# Reshaping a minibinder against a Cytophagales RES domain protein

The target was a RES domain-containing protein from Cytophagales, possibly a single domain of it. Its binding site combined a largely nonpolar helical face with neighboring loops and strands.

Target sequence: MLLYRIIFAKYAEAKFAPGESGRWNLDGERVLYTSTSPALAMSETMAHRLGQGFLSAGYSLITFEVSDKLPLEEIHRSQLPDDWRLYSSYTTSQPLGSDWFRRKETLLLRVPSAVVPGDYNVVVNATHPEYDQLREVGREAFPFDQRFIQADQELKESRSQGVKEVKWGSRKK

Starting minibinder, 67 residues: MSKRKIIKEMKKTLKKLKKAQKKNKGSDSEDAKELRRLVEMFAKAYLFFKRRYGDDDDDDDDDDDFQ

In silico complex, binder last:
Amino acid sequence: MLLYRIIFAKYAEAKFAPGESGRWNLDGERVLYTSTSPALAMSETMAHRLGQGFLSAGYSLITFEVSDKLPLEEIHRSQLPDDWRLYSSYTTSQPLGSDWFRRKETLLLRVPSAVVPGDYNVVVNATHPEYDQLREVGREAFPFDQRFIQADQELKESRSQGVKEVKWGSRKK
Amino acid sequence: MSKRKIIKEMKKTLKKLKKAQKKNKGSDSEDAKELRRLVEMFAKAYLFFKRRYGDDDDDDDDDDDFQ
């Protein structure tokens, strides 16, 4: 099975998982977020960075390989409320991910994408004994064209009056 | 994955994003605004990849579809 992650090009280590909280993990729970396709990884990266104003960095596309024989746990859409994709809805997804993380029964958790409906991400438990089976098998310079990244920043700055710039809440990814 | 395959996956992803945008048409929430920006940015990325790495099919769509 191939898994994909986009990271800043300046980072050499693709498997670094410091335990920053996210949609599926509490703070301190060391996980790695991956996508089931390069296009999904792009969508996740764009969605995460649109509110940041810091899309000018170079990126790398990391390809991981993991055995298809490893057990995988799934979170089904039916376990989630209708509004689970809203940024304010982590109160449902985080407990589900935390339960999976703490049980440590599987290396992999397949989750619905909040960004692309019908697509799936895979969360990887960085503390699981099988973590070394997630192997980097490819790394490519990933060309976000600086021109459309620059245009997005300029639009954000000219349009984002009021609350956007001032709120420093914790964030994931 | 080959570049041709990546472009094909990007087209599929763009269609899913546009469908989600239409479902949220009546919403003016912050999430709906971010989805619109994501669709615009992803569409530009798709056209860039298609133009740069696309095969024998030239782009029949005008580039002015994105603002």

The binder's first helix lay against target Val116 and Pro117, and its second ran across target Met42, Met46 and Leu50. All structures and binding outcomes here were computed, not measured. Each variant was compared with the parent, the best design up to that point.

## 1. p.Glu9Lys/p.Leu17Lys/p.Glu34Ala/p.Phe48Lys

Binder Leu17 rested on target Val116 and Phe48 on target Asp145, while both glutamates only grazed the target. The variant was predicted to bind far more weakly. No reliable pose emerged; replacing hydrophobic side chains with lysines may have hurt, but no swap was isolated.

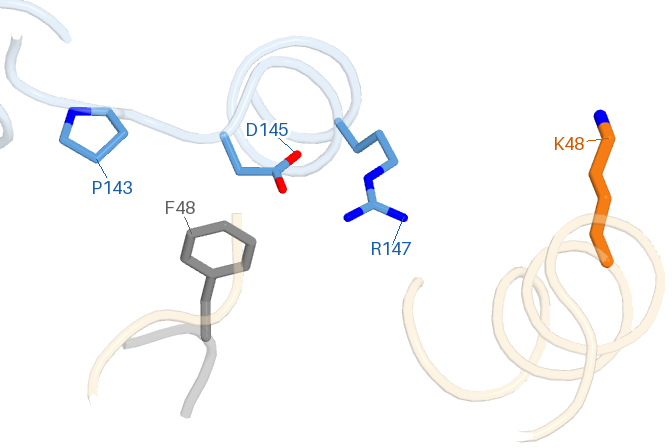
The p.Phe48Lys swap, overlaid on the parent's pose near target Pro143, Asp145 and Arg147, with the old side chain gray, the new orange and target residues blue. Only one of the repeated predictions is pictured each time, with dashes for its possible hydrogen bonds; only those that persist from model to model count as bonds in the text.

## 2. p.Phe49Val

Binder Phe49 nestled against target Met42, Phe142 and Pro143. Valine was expected to make a much weaker binder. Its placement was uncertain, but this short side chain probably could not fill the nonpolar patch.

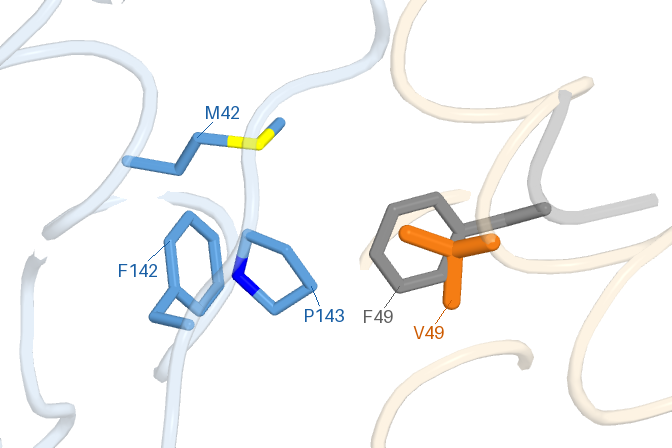
The p.Phe49Val swap beside target Met42, Phe142 and Pro143.

## 3. p.Ala20Val/p.Glu34Leu/p.Leu38Trp/p.Phe48Asn

Binder Ala20 touched target Pro117, Leu38 met target Met46 and Ala47, and Phe48 met target Asp145; Glu34 brushed target Leu50 and Tyr87. Predicted binding was far weaker, without a dependable pose. Tryptophan may have crowded the target helix, though any of the swaps could have contributed.

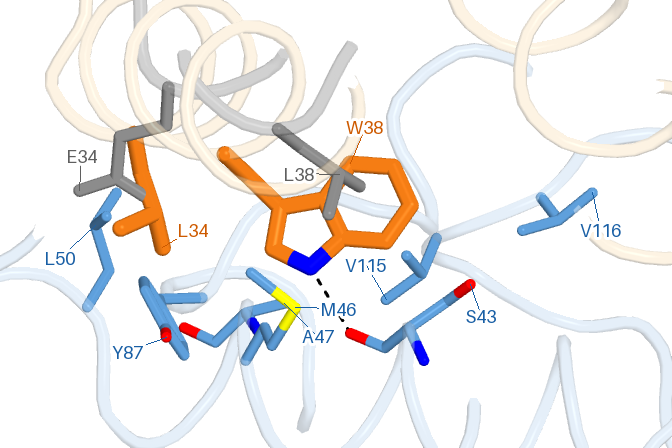
The p.Leu38Trp/p.Glu34Leu swaps near target Met46, Ala47, Leu50 and Tyr87.

## 4. p.Thr13Tyr

Binder Thr13 sat against target Val116. The variant was expected to be a far weaker binder. The complex was poorly defined, suggesting too little room for an aromatic ring.

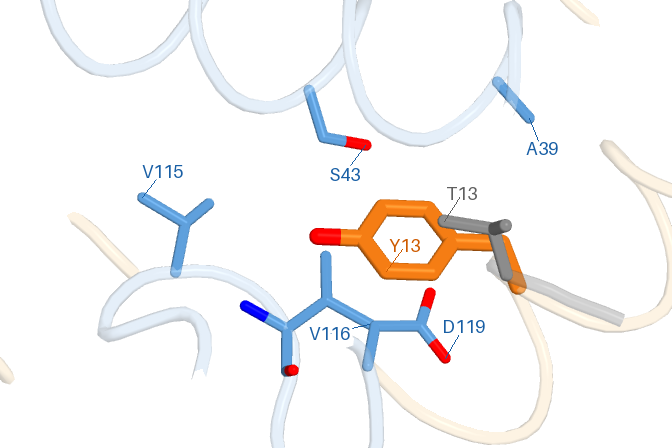
The p.Thr13Tyr swap, overlaid on the parent's pose near target Ala39, Ser43 and Val116.

## 5. p.Glu30Trp

Binder Glu30 had no lasting target contact. With tryptophan, the design was predicted to bind more weakly. The ring lay against target Arg171, and binder Met1 and Phe48 gained contacts with target Tyr4 and Arg147, respectively. These gains did not explain the decline.

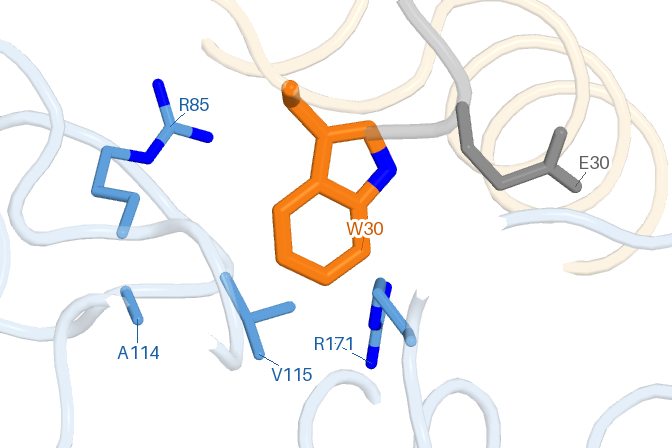
The p.Glu30Trp swap near target Arg85 and Arg171, with the parent overlaid on the new pose.

## 6. p.Thr13Met/p.Asp31Tyr/p.Met41Leu/p.Lys44Trp

Binder Thr13 contacted target Val116, Asp31 target Leu86, and Lys44 target Phe148; Met41 spanned target Met46, Leu50, Leu55 and Phe148. A much weaker binder was predicted, with no trustworthy pose. Added bulk was a possible cause, but no single swap could be blamed.

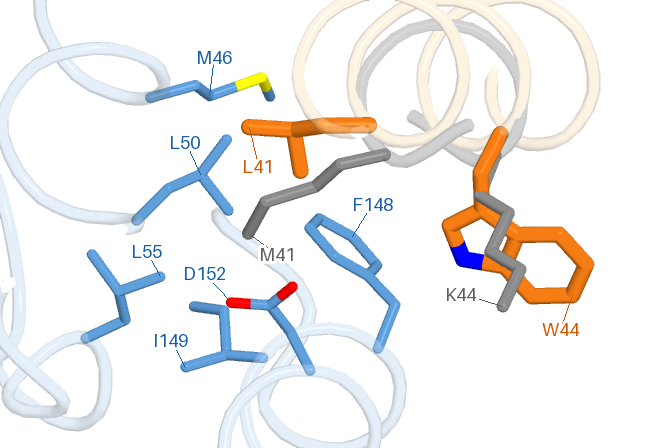
The p.Met41Leu/p.Lys44Trp swaps, overlaid on the parent's pose near target Met46, Leu50 and Phe148.

## 7. p.Leu38Val

Binder Leu38 leaned on target Met46 and Ala47. Shortening it was predicted to weaken binding greatly. No convincing pose remained, perhaps because valine reaches less far and suits helices less well.

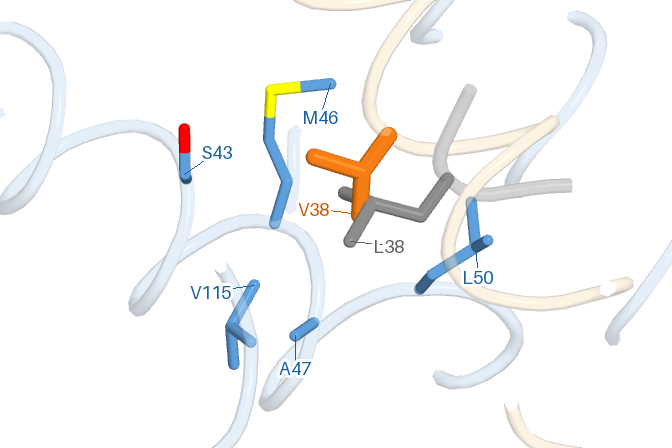
The p.Leu38Val swap beside target Met46, Ala47 and Leu50.

## 8. p.Ala20Arg

Binder Ala20 lay against target Pro117. This variant was predicted to bind more tightly and became the parent. Arginine kept that contact and hydrogen-bonded to the backbone of target Val115, which binder Leu17 now also touched. Its long arm and polar tip apparently suited the loop's exposed backbone.

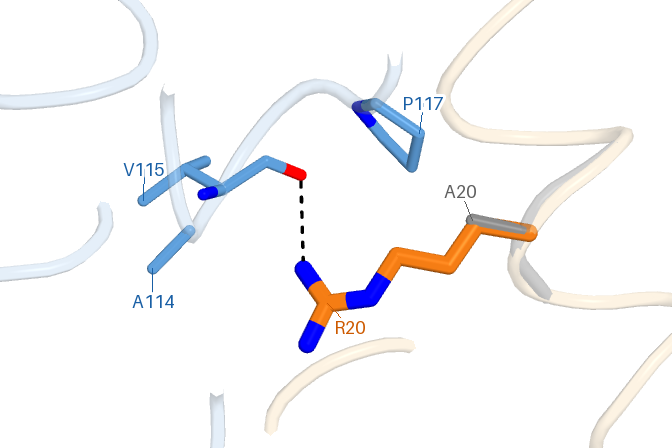
The p.Ala20Arg swap beside target Ala114, Val115 and Pro117.

## 9. p.Met1Phe/p.Glu9Arg/p.Met10Glu/p.Phe42Tyr

Binder Met1 contacted target Tyr4 and Pro38, while Glu9 skimmed target Ser37 to Ala39. Binder Met10 and Phe42 shared target Met42, with Phe42 also reaching target Ser43 and Met46.

The variant was expected to be a weaker binder. In a changed pose, Phe1 only brushed target Leu2. Hydrogen bonds joined Arg9 to the target's Thr36 backbone, Glu10 to its Ser37 and Ala39 backbone, and Tyr42 to its Asp119. These seemingly failed to replace the packing against the target's methionines.

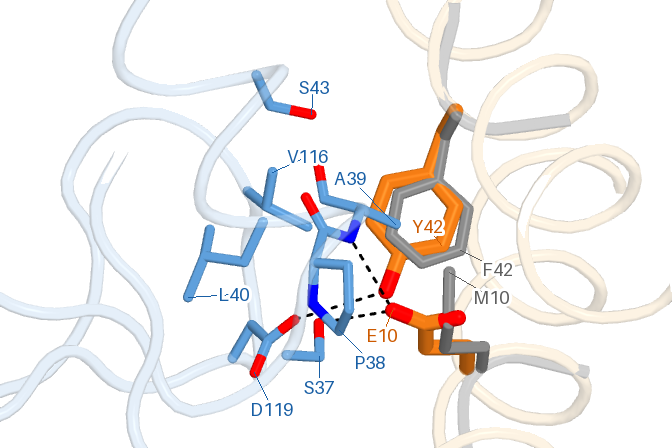
The p.Phe42Tyr/p.Met10Glu swaps near target Ser37, Ala39 and Asp119, with the parent overlaid on the new pose.

## 10. p.Met41Arg

Binder Met41 fitted against target Met46, Leu50 and Phe148. Arginine was predicted to make binding far weaker. The pose became unreliable, plausibly because burying a charge among nonpolar side chains is costly.

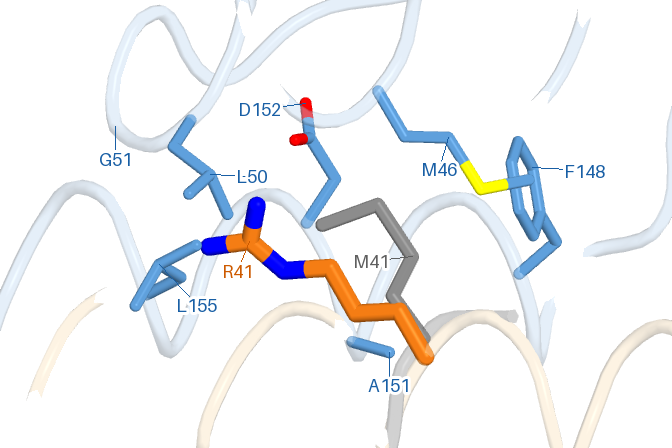
The p.Met41Arg swap, overlaid on the parent's pose near target Met46, Leu50 and Phe148.

## 11. p.Lys3Gly/p.Asp31Trp/p.Phe49Leu/p.Arg52Ala

Binder Lys3 formed a salt bridge with target Glu140, Asp31 touched target Leu86, and Phe49 met target Met42 and Phe142; Arg52 had no stable partner. The combination was expected to be a much weaker binder and could not be placed reliably. Losing the ring at binder position 49 may have mattered, as with valine, but was not isolated here.

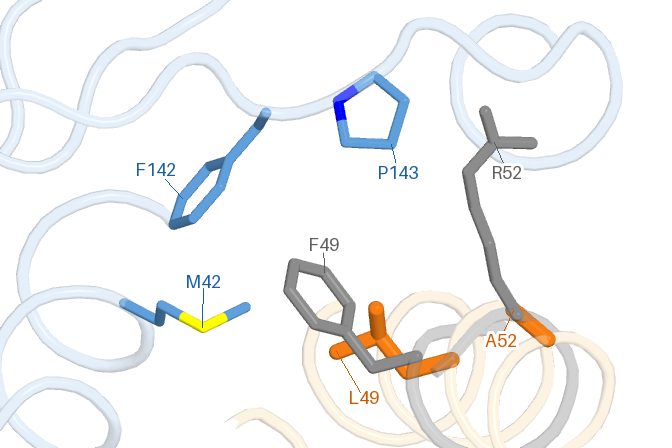
The p.Phe49Leu/p.Arg52Ala swaps, overlaid on the parent's pose near target Met42, Phe142 and Pro143.

## 12. p.Leu35Thr

Binder Leu35 made no consistent contact with the target. The variant was predicted to bind far more weakly, with an uncertain pose. Contacts offered no explanation; leucine may have supported the binder's own fold in this parent.

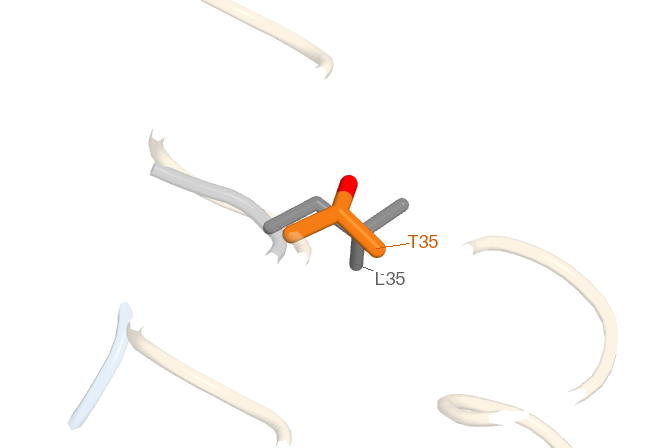
The p.Leu35Thr swap, overlaid on the parent's pose, with no target residue close enough to draw.

## 13. p.Met1Pro

Binder Met1, ahead of the first helix, touched target Tyr4 and Pro38. Predicted binding was essentially unchanged, and the parent was kept. Proline preserved both contacts, suggesting a tolerant terminus. Binder Met10 gained target Ala39, while binder Met41 lost target Met46.

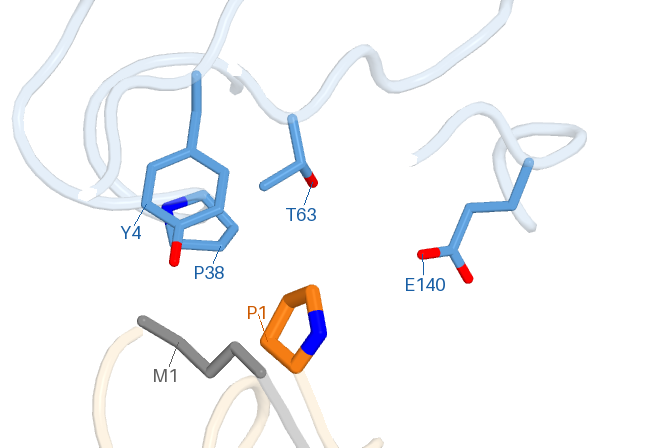
The p.Met1Pro swap beside target Tyr4 and Pro38.

## 14. p.Phe49Trp

Binder Phe49 rested on target Met42 and Phe142. The variant was expected to be a far stronger binder and became the parent. Tryptophan retained both contacts and hydrogen-bonded to the backbone of target Pro143. Binder Ile6 also gained target Phe142, and binder Phe48 gained target Phe144 and Gln146. The larger ring probably filled the patch better while supplying an NH donor that phenylalanine lacks.

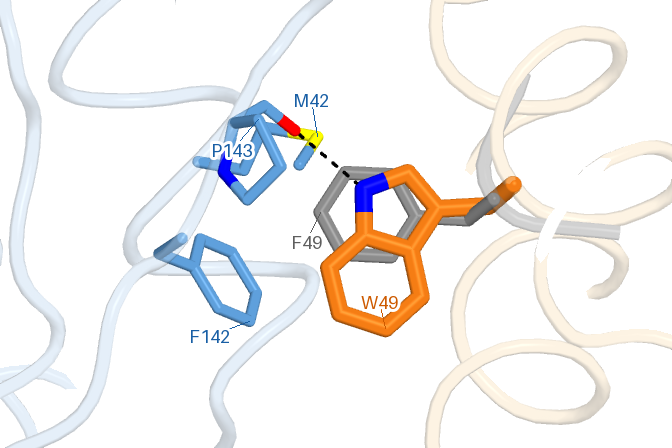
The p.Phe49Trp swap beside target Met42, Phe142 and Pro143.

## 15. p.Glu9Lys/p.Arg20Val/p.Leu38Lys/p.Arg52Ile

Binder Glu9 grazed target Ala39, Leu38 met target Met46 and Ala47, and Arg52 touched target Ile149. Binder Arg20 engaged the target's Val115 backbone and Pro117, close to its similarly charged Arg85. Much weaker binding was predicted, and no credible pose formed. The lost hydrogen bond and a buried lysine were both possible causes.

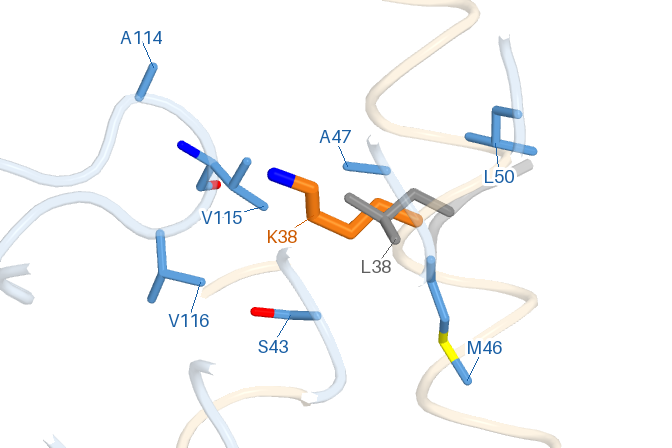
The p.Leu38Lys swap, overlaid on the parent's pose near target Met46, Ala47 and Val115.

## 16. p.Glu9Gln/p.Thr13Val/p.Asn24Met/p.Leu35Thr

Binder Glu9 brushed target Ala39 and Thr13 contacted target Val116; Asn24 and Leu35 had no regular target partners. The variant was predicted to bind more tightly, and all four swaps were kept.

Val13 touched both target Ala39 and Val116. Gln9 and Met24 only skimmed the target, and Thr35 made no lasting contact. Binder Arg20 added a hydrogen bond to the target's Ala114 backbone, and binder Asp31 formed a salt bridge with target Arg85. Valine, threonine-sized but nonpolar, may have fitted better, though credit could not be assigned. Thr35, damaging alone in an earlier parent, was evidently tolerated in this context.

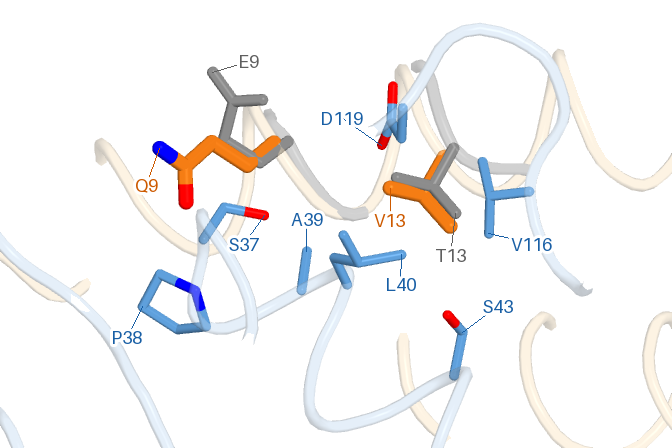
The p.Thr13Val/p.Glu9Gln swaps near target Ser37, Ala39 and Val116.

## The resulting design

The best design carried p.Glu9Gln/p.Thr13Val/p.Ala20Arg/p.Asn24Met/p.Leu35Thr/p.Phe49Trp. It had a confidently modelled interface and was predicted to bind far more tightly than the start.

Final sequence: MSKRKIIKQMKKVLKKLKKRQKKMKGSDSEDAKETRRLVEMFAKAYLFWKRRYGDDDDDDDDDDDFQ

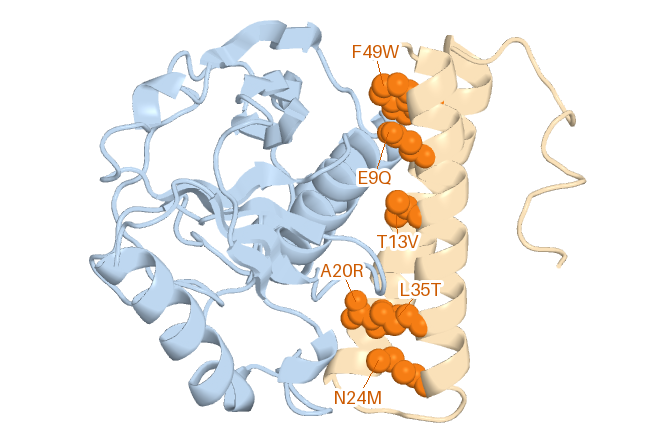
The final complex, target pale blue and binder pale orange, with side chains differing from the start as orange spheres.

## What this target wants

The predictions favored a nonpolar center: binder Met10, Leu38, Met41 and Phe42 against the target helix bearing Met42, Met46 and Leu50, with compact Val13 and Leu17 against target Val116. On either side, they favored side chains that both packed and hydrogen-bonded to target backbone, namely Arg20 at Ala114 and Val115, and Trp49 at Pro143. Salt bridges from binder Lys3, Lys16, Asp31 and Glu34 lined the rim, though none was tested alone.

The predictions argued against shrinking binder positions 38 or 49, putting arginine at 41, or placing bulky rings at 13 or 30. Even a residue away from the target, such as binder Leu35, could not be assumed safe to change.